# Designing a minibinder against a Bacillaceae glycosyltransferase

Target glycosyltransferase: MNTASSAWSVLITGGSLGVGAIEDLIRKIGMETKIHFYVLCGKNANLYQKLQQLQRDNITPLKYITCREKMNKLYDQIDAMVTKPGGVTISESLFKRKPIFIYHVLPGQEEINLQQLKKLGVIFHLNKWKDEKNTIEEQLHSFFQNKNQLQEYQDRITEYHRQLITKEPSQIIKELITKG

Starting minibinder: MTFKERAKKYFESLGAEVEQEGDTIKAYFPNKPFNVPFSEDELSKEYPLLTYKAYLLPDGTSVIELKFKGDEPLTV

Nothing here was measured; every structure and every effect on binding is a prediction.

## The binder's central loop and third strand

The first step combined F3L, F34D and G60A, and its predicted consequence was weaker binding. Binder Phe3 had rested against target Leu176 and Ile177, and Phe34 against target Ile165 and Pro169, while the Gly60 backbone hydrogen-bonded to target Gln116. The variant could not be placed reliably. A carboxylate on that nonpolar patch was a plausible liability, and the starting sequence remained the working design.

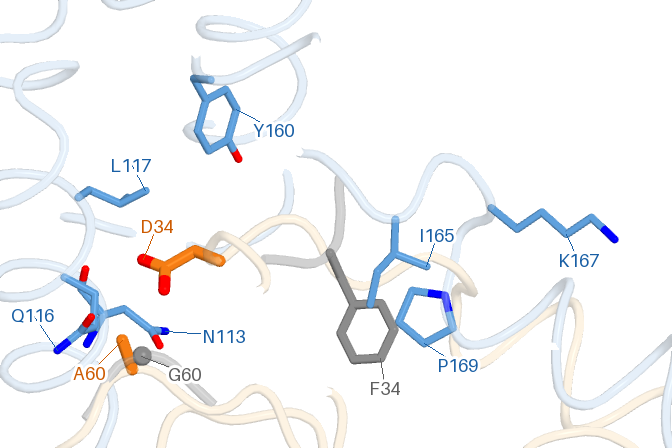
F34D and G60A laid onto the earlier pose near target Gln116, Ile165 and Pro169, with old side chains gray, new ones orange and target residues blue. Throughout, dashed lines are the polar contacts of just the one model drawn; the text goes by what most predictions agree on, which may be fewer bonds.

The predicted affinity conferred by L56I and L57I trailed that of the working design. Binder Leu56, in the third strand, had made a backbone hydrogen bond to target Gln109 and lain against Asn113 and Gln116; Leu57 only grazed the target. No dependable pose emerged, perhaps because branching close to the backbone crowded that bond. Neither mutation was kept.

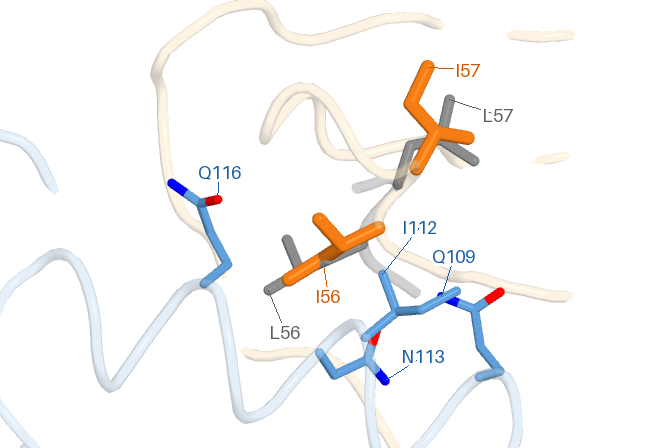
L56I and L57I beside target Gln109, Ile112, Asn113 and Gln116.

The modelled outcome of F3L, V36I and L56F for target engagement was an improvement, and all three entered the working design. Binder Phe56 kept the Gln109 bond, added a backbone bond to target Asn113 and reached Leu117. Ile36 met target Ile90 and Leu117, and its backbone bonded to Ser91, whereas Leu3 lost target Ile177. The larger hydrophobic side chains probably filled space better, though their shares could not be separated.

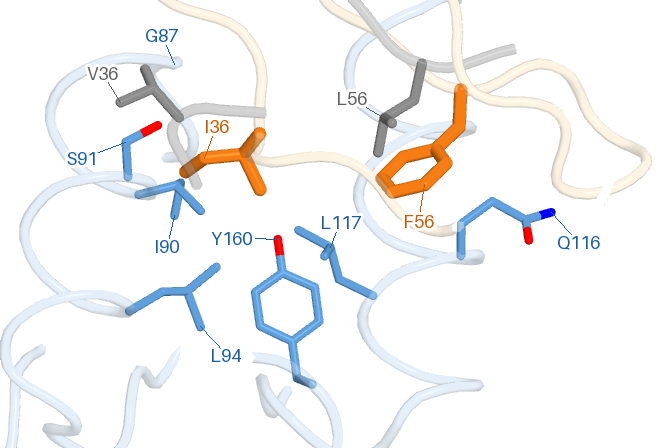
L56F and V36I near target Ile90, Ser91, Gln116 and Leu117.

For predicted binding, F38K, F56T and P58T were very harmful and were discarded. Binder Phe38 had covered target Val88, Ser91 and Pro169, and Pro58 had touched target Ile112. The variant found no convincing placement. Exchanging Phe38 and Phe56 for polar residues presumably removed much of the buried surface.

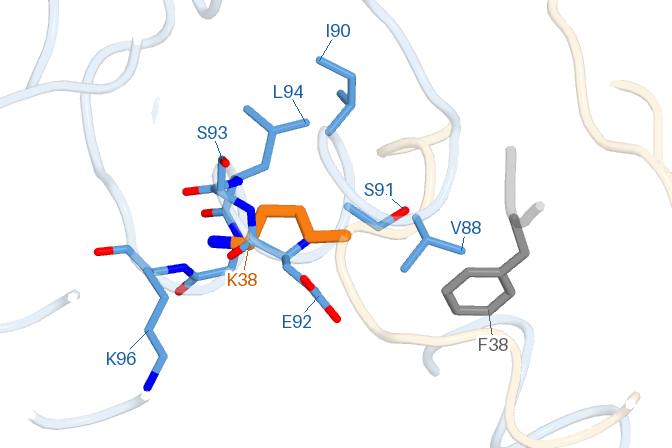
F38K laid onto the earlier pose near target Val88, Ser91, Glu92 and Phe95.

## Contacts around target Tyr160 and the binder's outer turns

When N35V and Y55S were introduced, the modelled complex was tighter, and both were retained. Binder Asn35 had only skimmed the target, but the Val35 backbone hydrogen-bonded to target Tyr160. Next door, binder Phe34 gained a backbone bond with target Ile165, although Ile36 gave up its bond to target Ser91. The loop seemed to have reseated itself. Binder Ser55 touched target Gln109, as the tyrosine had.

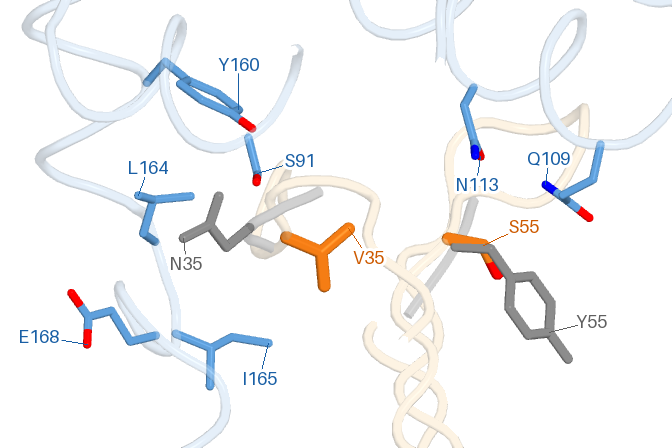
N35V and Y55S with target Gln109, Tyr160, Leu164 and Ile165.

The predicted consequence of R6L and V35D was greatly weakened binding, so the working design stood. Binder Arg6 had hydrogen-bonded to the backbone of target Leu176, a residue that leucine could only lean against. Asp35 lost the bond to target Tyr160, and binder Phe34 lost its backbone bond with target Ile165. A charge beside target Leu164 may have unsettled the loop.

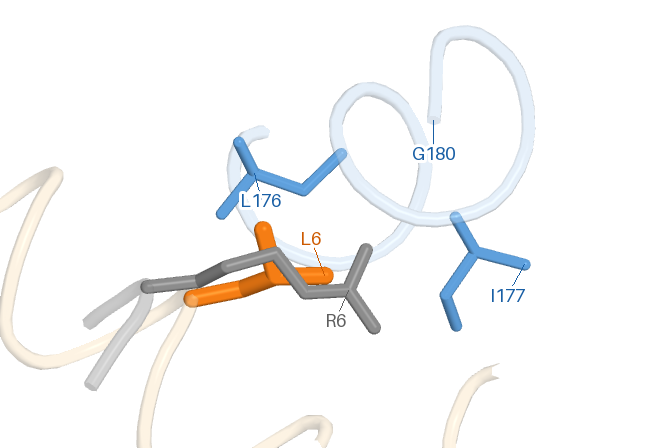
R6L beside target Leu176, Ile177 and Gly180.

The computed affinity conferred by D59L, G60Q and L74I fell far below the working design's, and they were dropped. Binder Asp59 and Gly60 had merely brushed target Gln116, and Leu74 target Ile177. Such faint contacts did not explain why the variant lacked a reliable pose. Aspartate and glycine often support tight turns, so the binder's own shape may have suffered.

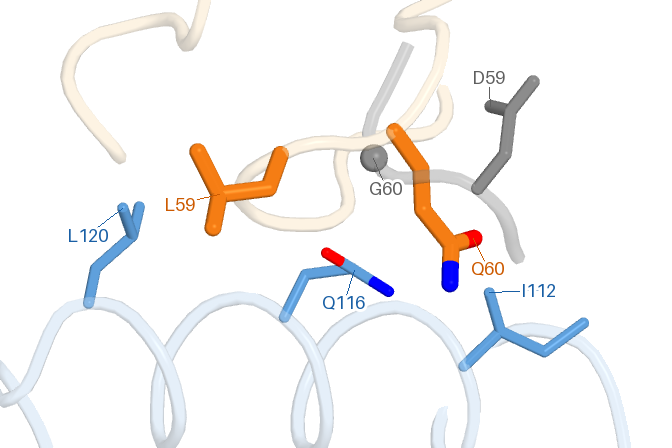
D59L and G60Q laid onto the earlier pose near target Ile112, Gln116 and Leu120.

## The target's C-terminal helix and the Gln116 patch

The outcome of Y47M for target engagement was a predicted improvement, and it joined the working design. Binder Tyr47 had lain on target Ile173 and Ile177. Methionine kept Ile173 and traded Ile177 for Pro169 and Ser170, while binder Pro48 also reached target Ile173. This lone mutation suggested that a flexible nonpolar chain fitted the helix face better than a rigid ring.

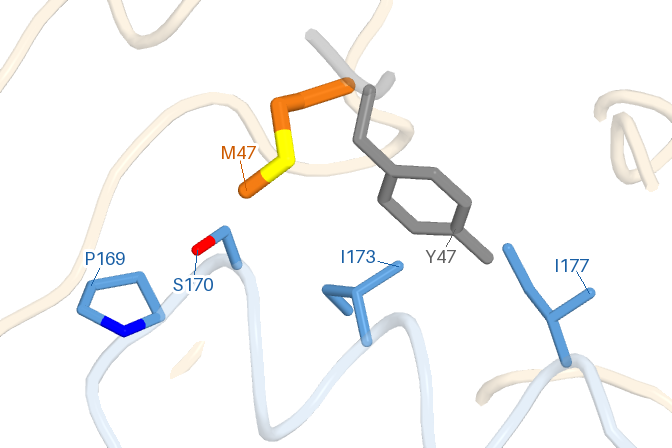
Y47M against target Pro169, Ser170, Ile173 and Ile177.

For binding to the target, F56I and D59V were predicted to be severely harmful and were not kept. Binder Phe56 had covered target Gln116 and Leu117, with backbone bonds to Gln109 and Asn113, whereas Asp59 hardly made contact. The complex could no longer be modelled with confidence. Losing the ring was a likely cause, but the change at 59 could also have mattered.

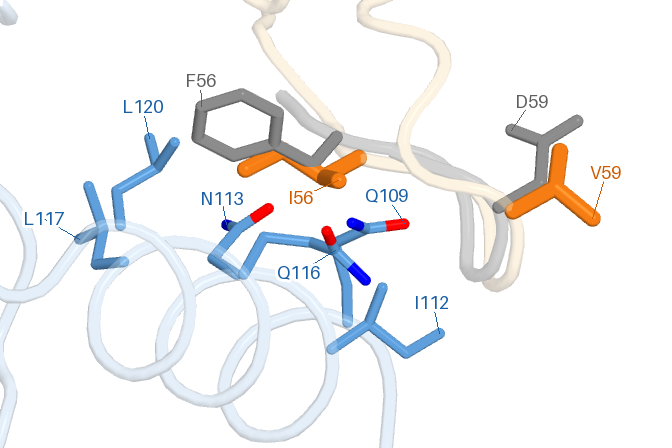
F56I and D59V laid onto the earlier pose near target Gln109, Asn113, Gln116 and Leu117.

With Y10L, Y52E and L57S introduced, the predicted complex was weaker, leaving the working design unchanged. Binder Tyr10 had spanned target Glu175 and Leu176, while leucine reached Ile172 instead. Glu52 exchanged the tyrosine's contact with target Pro169 for a hydrogen bond to Ser170, and binder Ser57 stayed peripheral. An exposed hydrogen bond probably could not repay the lost aromatic packing.

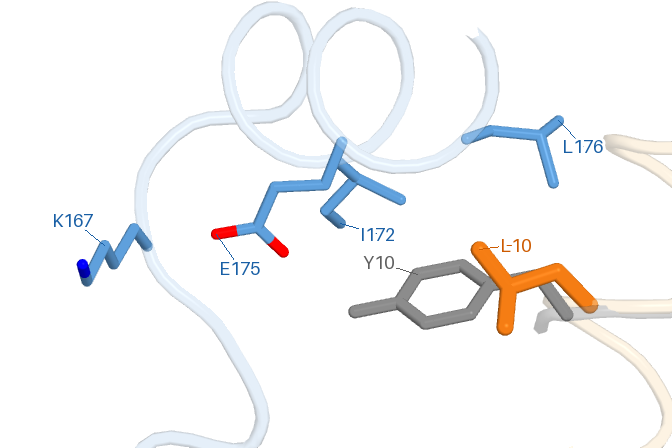
Y10L near target Ile172, Glu175 and Leu176.

The consequence of R6K, I36P and F56I was much weaker predicted binding, and all were rejected. Binder Arg6 had bonded to the backbone of target Leu176, despite the like charge of nearby Lys179, and binder Ile36 had nestled against target Ser91, Tyr160 and Leu164. No trustworthy pose remained. Isoleucine at binder position 56 again accompanied a loss, though proline could equally have distorted the loop.

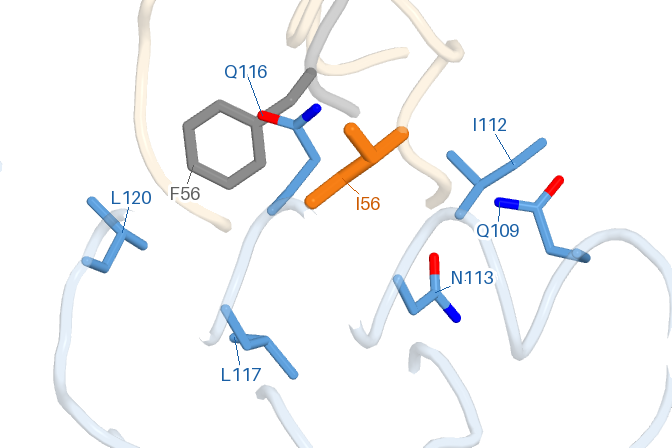
F56I among target Gln109, Asn113, Gln116 and Leu117.

## The binder's first helix and the interface margins

The affinity predicted for S55Y trailed the working design's by a wide margin, so serine stayed. Both side chains touched target Gln109, but with tyrosine the binder settled differently. Its Leu3 left target Leu176, and its Lys32 and Pro33 left target Gln163 and Ile165. New bonds from binder Arg6 to the target backbone evidently did not compensate. This isolated reversion supported serine at 55, perhaps because the ring disturbed the overall fit.

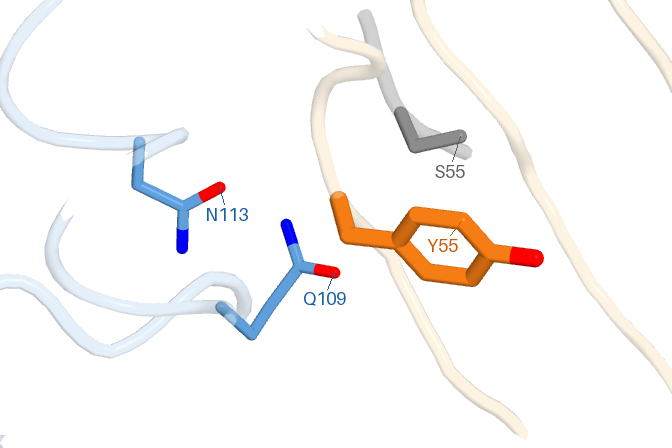
S55Y beside target Gln109 and Asn113.

The modelled outcome of A7R and P48I was a large loss of engagement, and neither was carried forward. Binder Ala7 had scarcely reached target Leu176. Arg7 bonded to that residue's backbone, while binder Arg6 lost the same bond and turned to target Glu175 and Thr178. Binder Ile48 met target Ile177 where proline had met Ile173. The binder moved, but these exchanges did not clearly explain so large a drop.

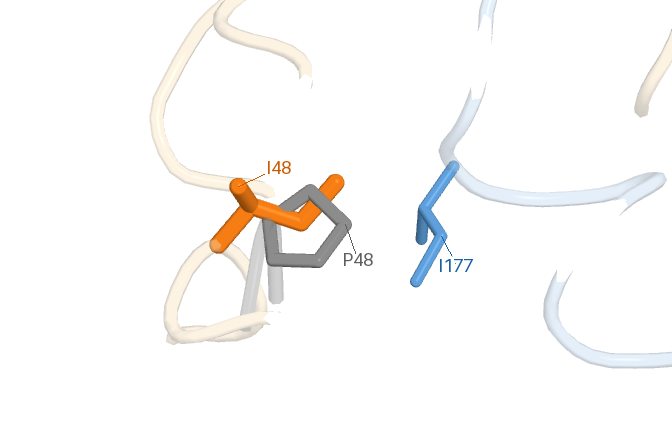
P48I beside target Ile177, with the old binder laid onto the new pose.

For predicted binding, L3Y, K53D and P58N were beneficial, and they became part of the working design. Binder Tyr3 contacted target Ile177 instead of Leu176, and Asp53 came just within reach of target Val88. Asn58 preserved the proline's contact with target Ile112 and backbone bond to Gln116. In the rearranged complex, binder Arg6 formed a salt bridge with target Glu175 and bonded to the backbones of Glu175 and Thr178. That network may have helped, but no single mutation could be credited.

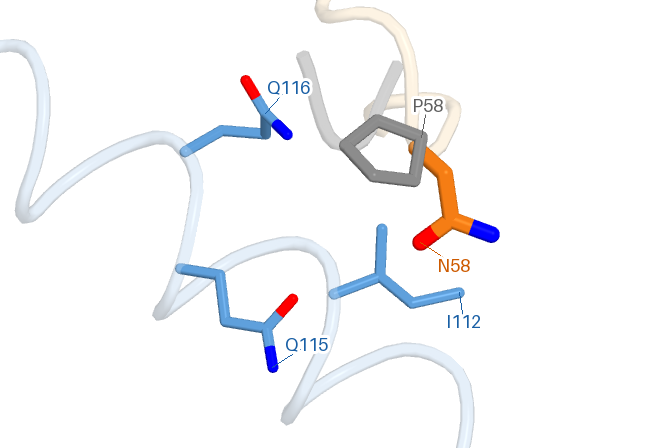
P58N beside target Ile112, Gln115 and Gln116.

When R6H, E40Y and E42Y were introduced, the computed complex was far weaker, and they were set aside. Binder His6, shorter and mostly neutral, lost the arginine's salt bridge and hydrogen bonds. Tyr40 gained target Arg68, Asn72 and Glu92, but Tyr42 abandoned the glutamate's contacts with target Thr66, Arg68 and Met71. As the binder repositioned, its Tyr3, Tyr10 and Phe11 also lost contacts, suggesting that the first helix had lost its anchor.

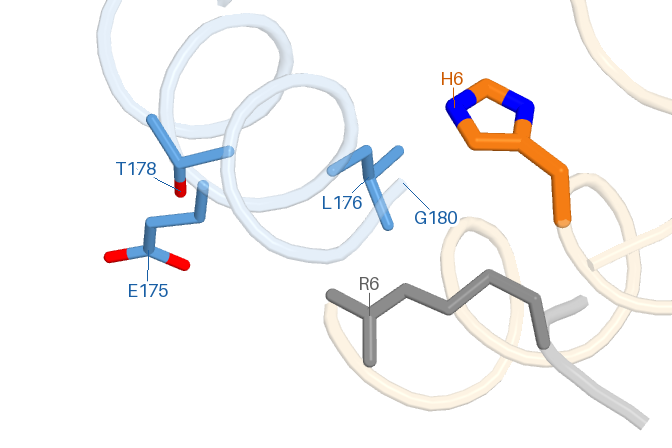
R6H near target Glu175, Leu176, Thr178 and Gly180.

## What the target wants

The best design came from the L3Y, K53D and P58N step, and was predicted to bind far better than the start.

Its sequence: MTYKERAKKYFESLGAEVEQEGDTIKAYFPNKPFVIPFSEDELSKEMPLLTYDASFLNDGTSVIELKFKGDEPLTV

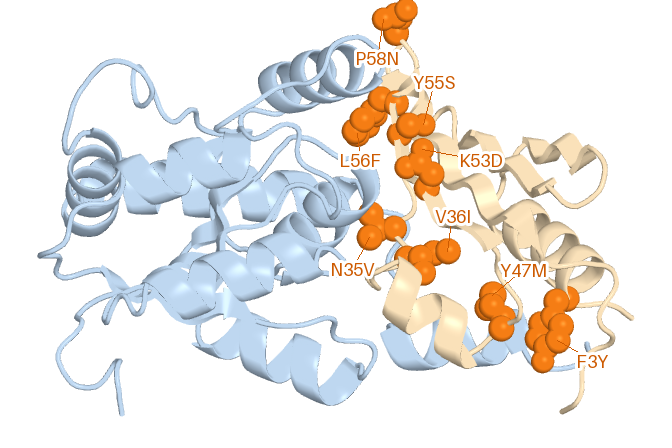
The whole final complex, with the target pale blue, the binder pale orange and side chains that differ from the start as orange spheres.

The predictions favored nonpolar cover for the target's C-terminal helix, from Pro169 to Ile177, supplied by aromatics at binder positions 3, 10, 11, 34 and 38 and methionine at 47. They favored arginine at binder position 6, whose reach and charge suited target Glu175 and the exposed backbone at the helix end. Around target Phe95, Leu164 and Ile165, they favored a hydrophobic binder loop containing Val35 and Ile36.

On the helix running from target Gln109 to Leu117, the preferred arrangement was a small serine at binder position 55, phenylalanine at 56 and backbone hydrogen bonds from 56 and 58. The predictions argued against charges at binder positions 34, 35 and 38, β-branched residues at 56, and replacing Arg6, Asp59 or Gly60. Those warnings all came from combined mutations; only the preferences for Met47 and Ser55 were tested alone.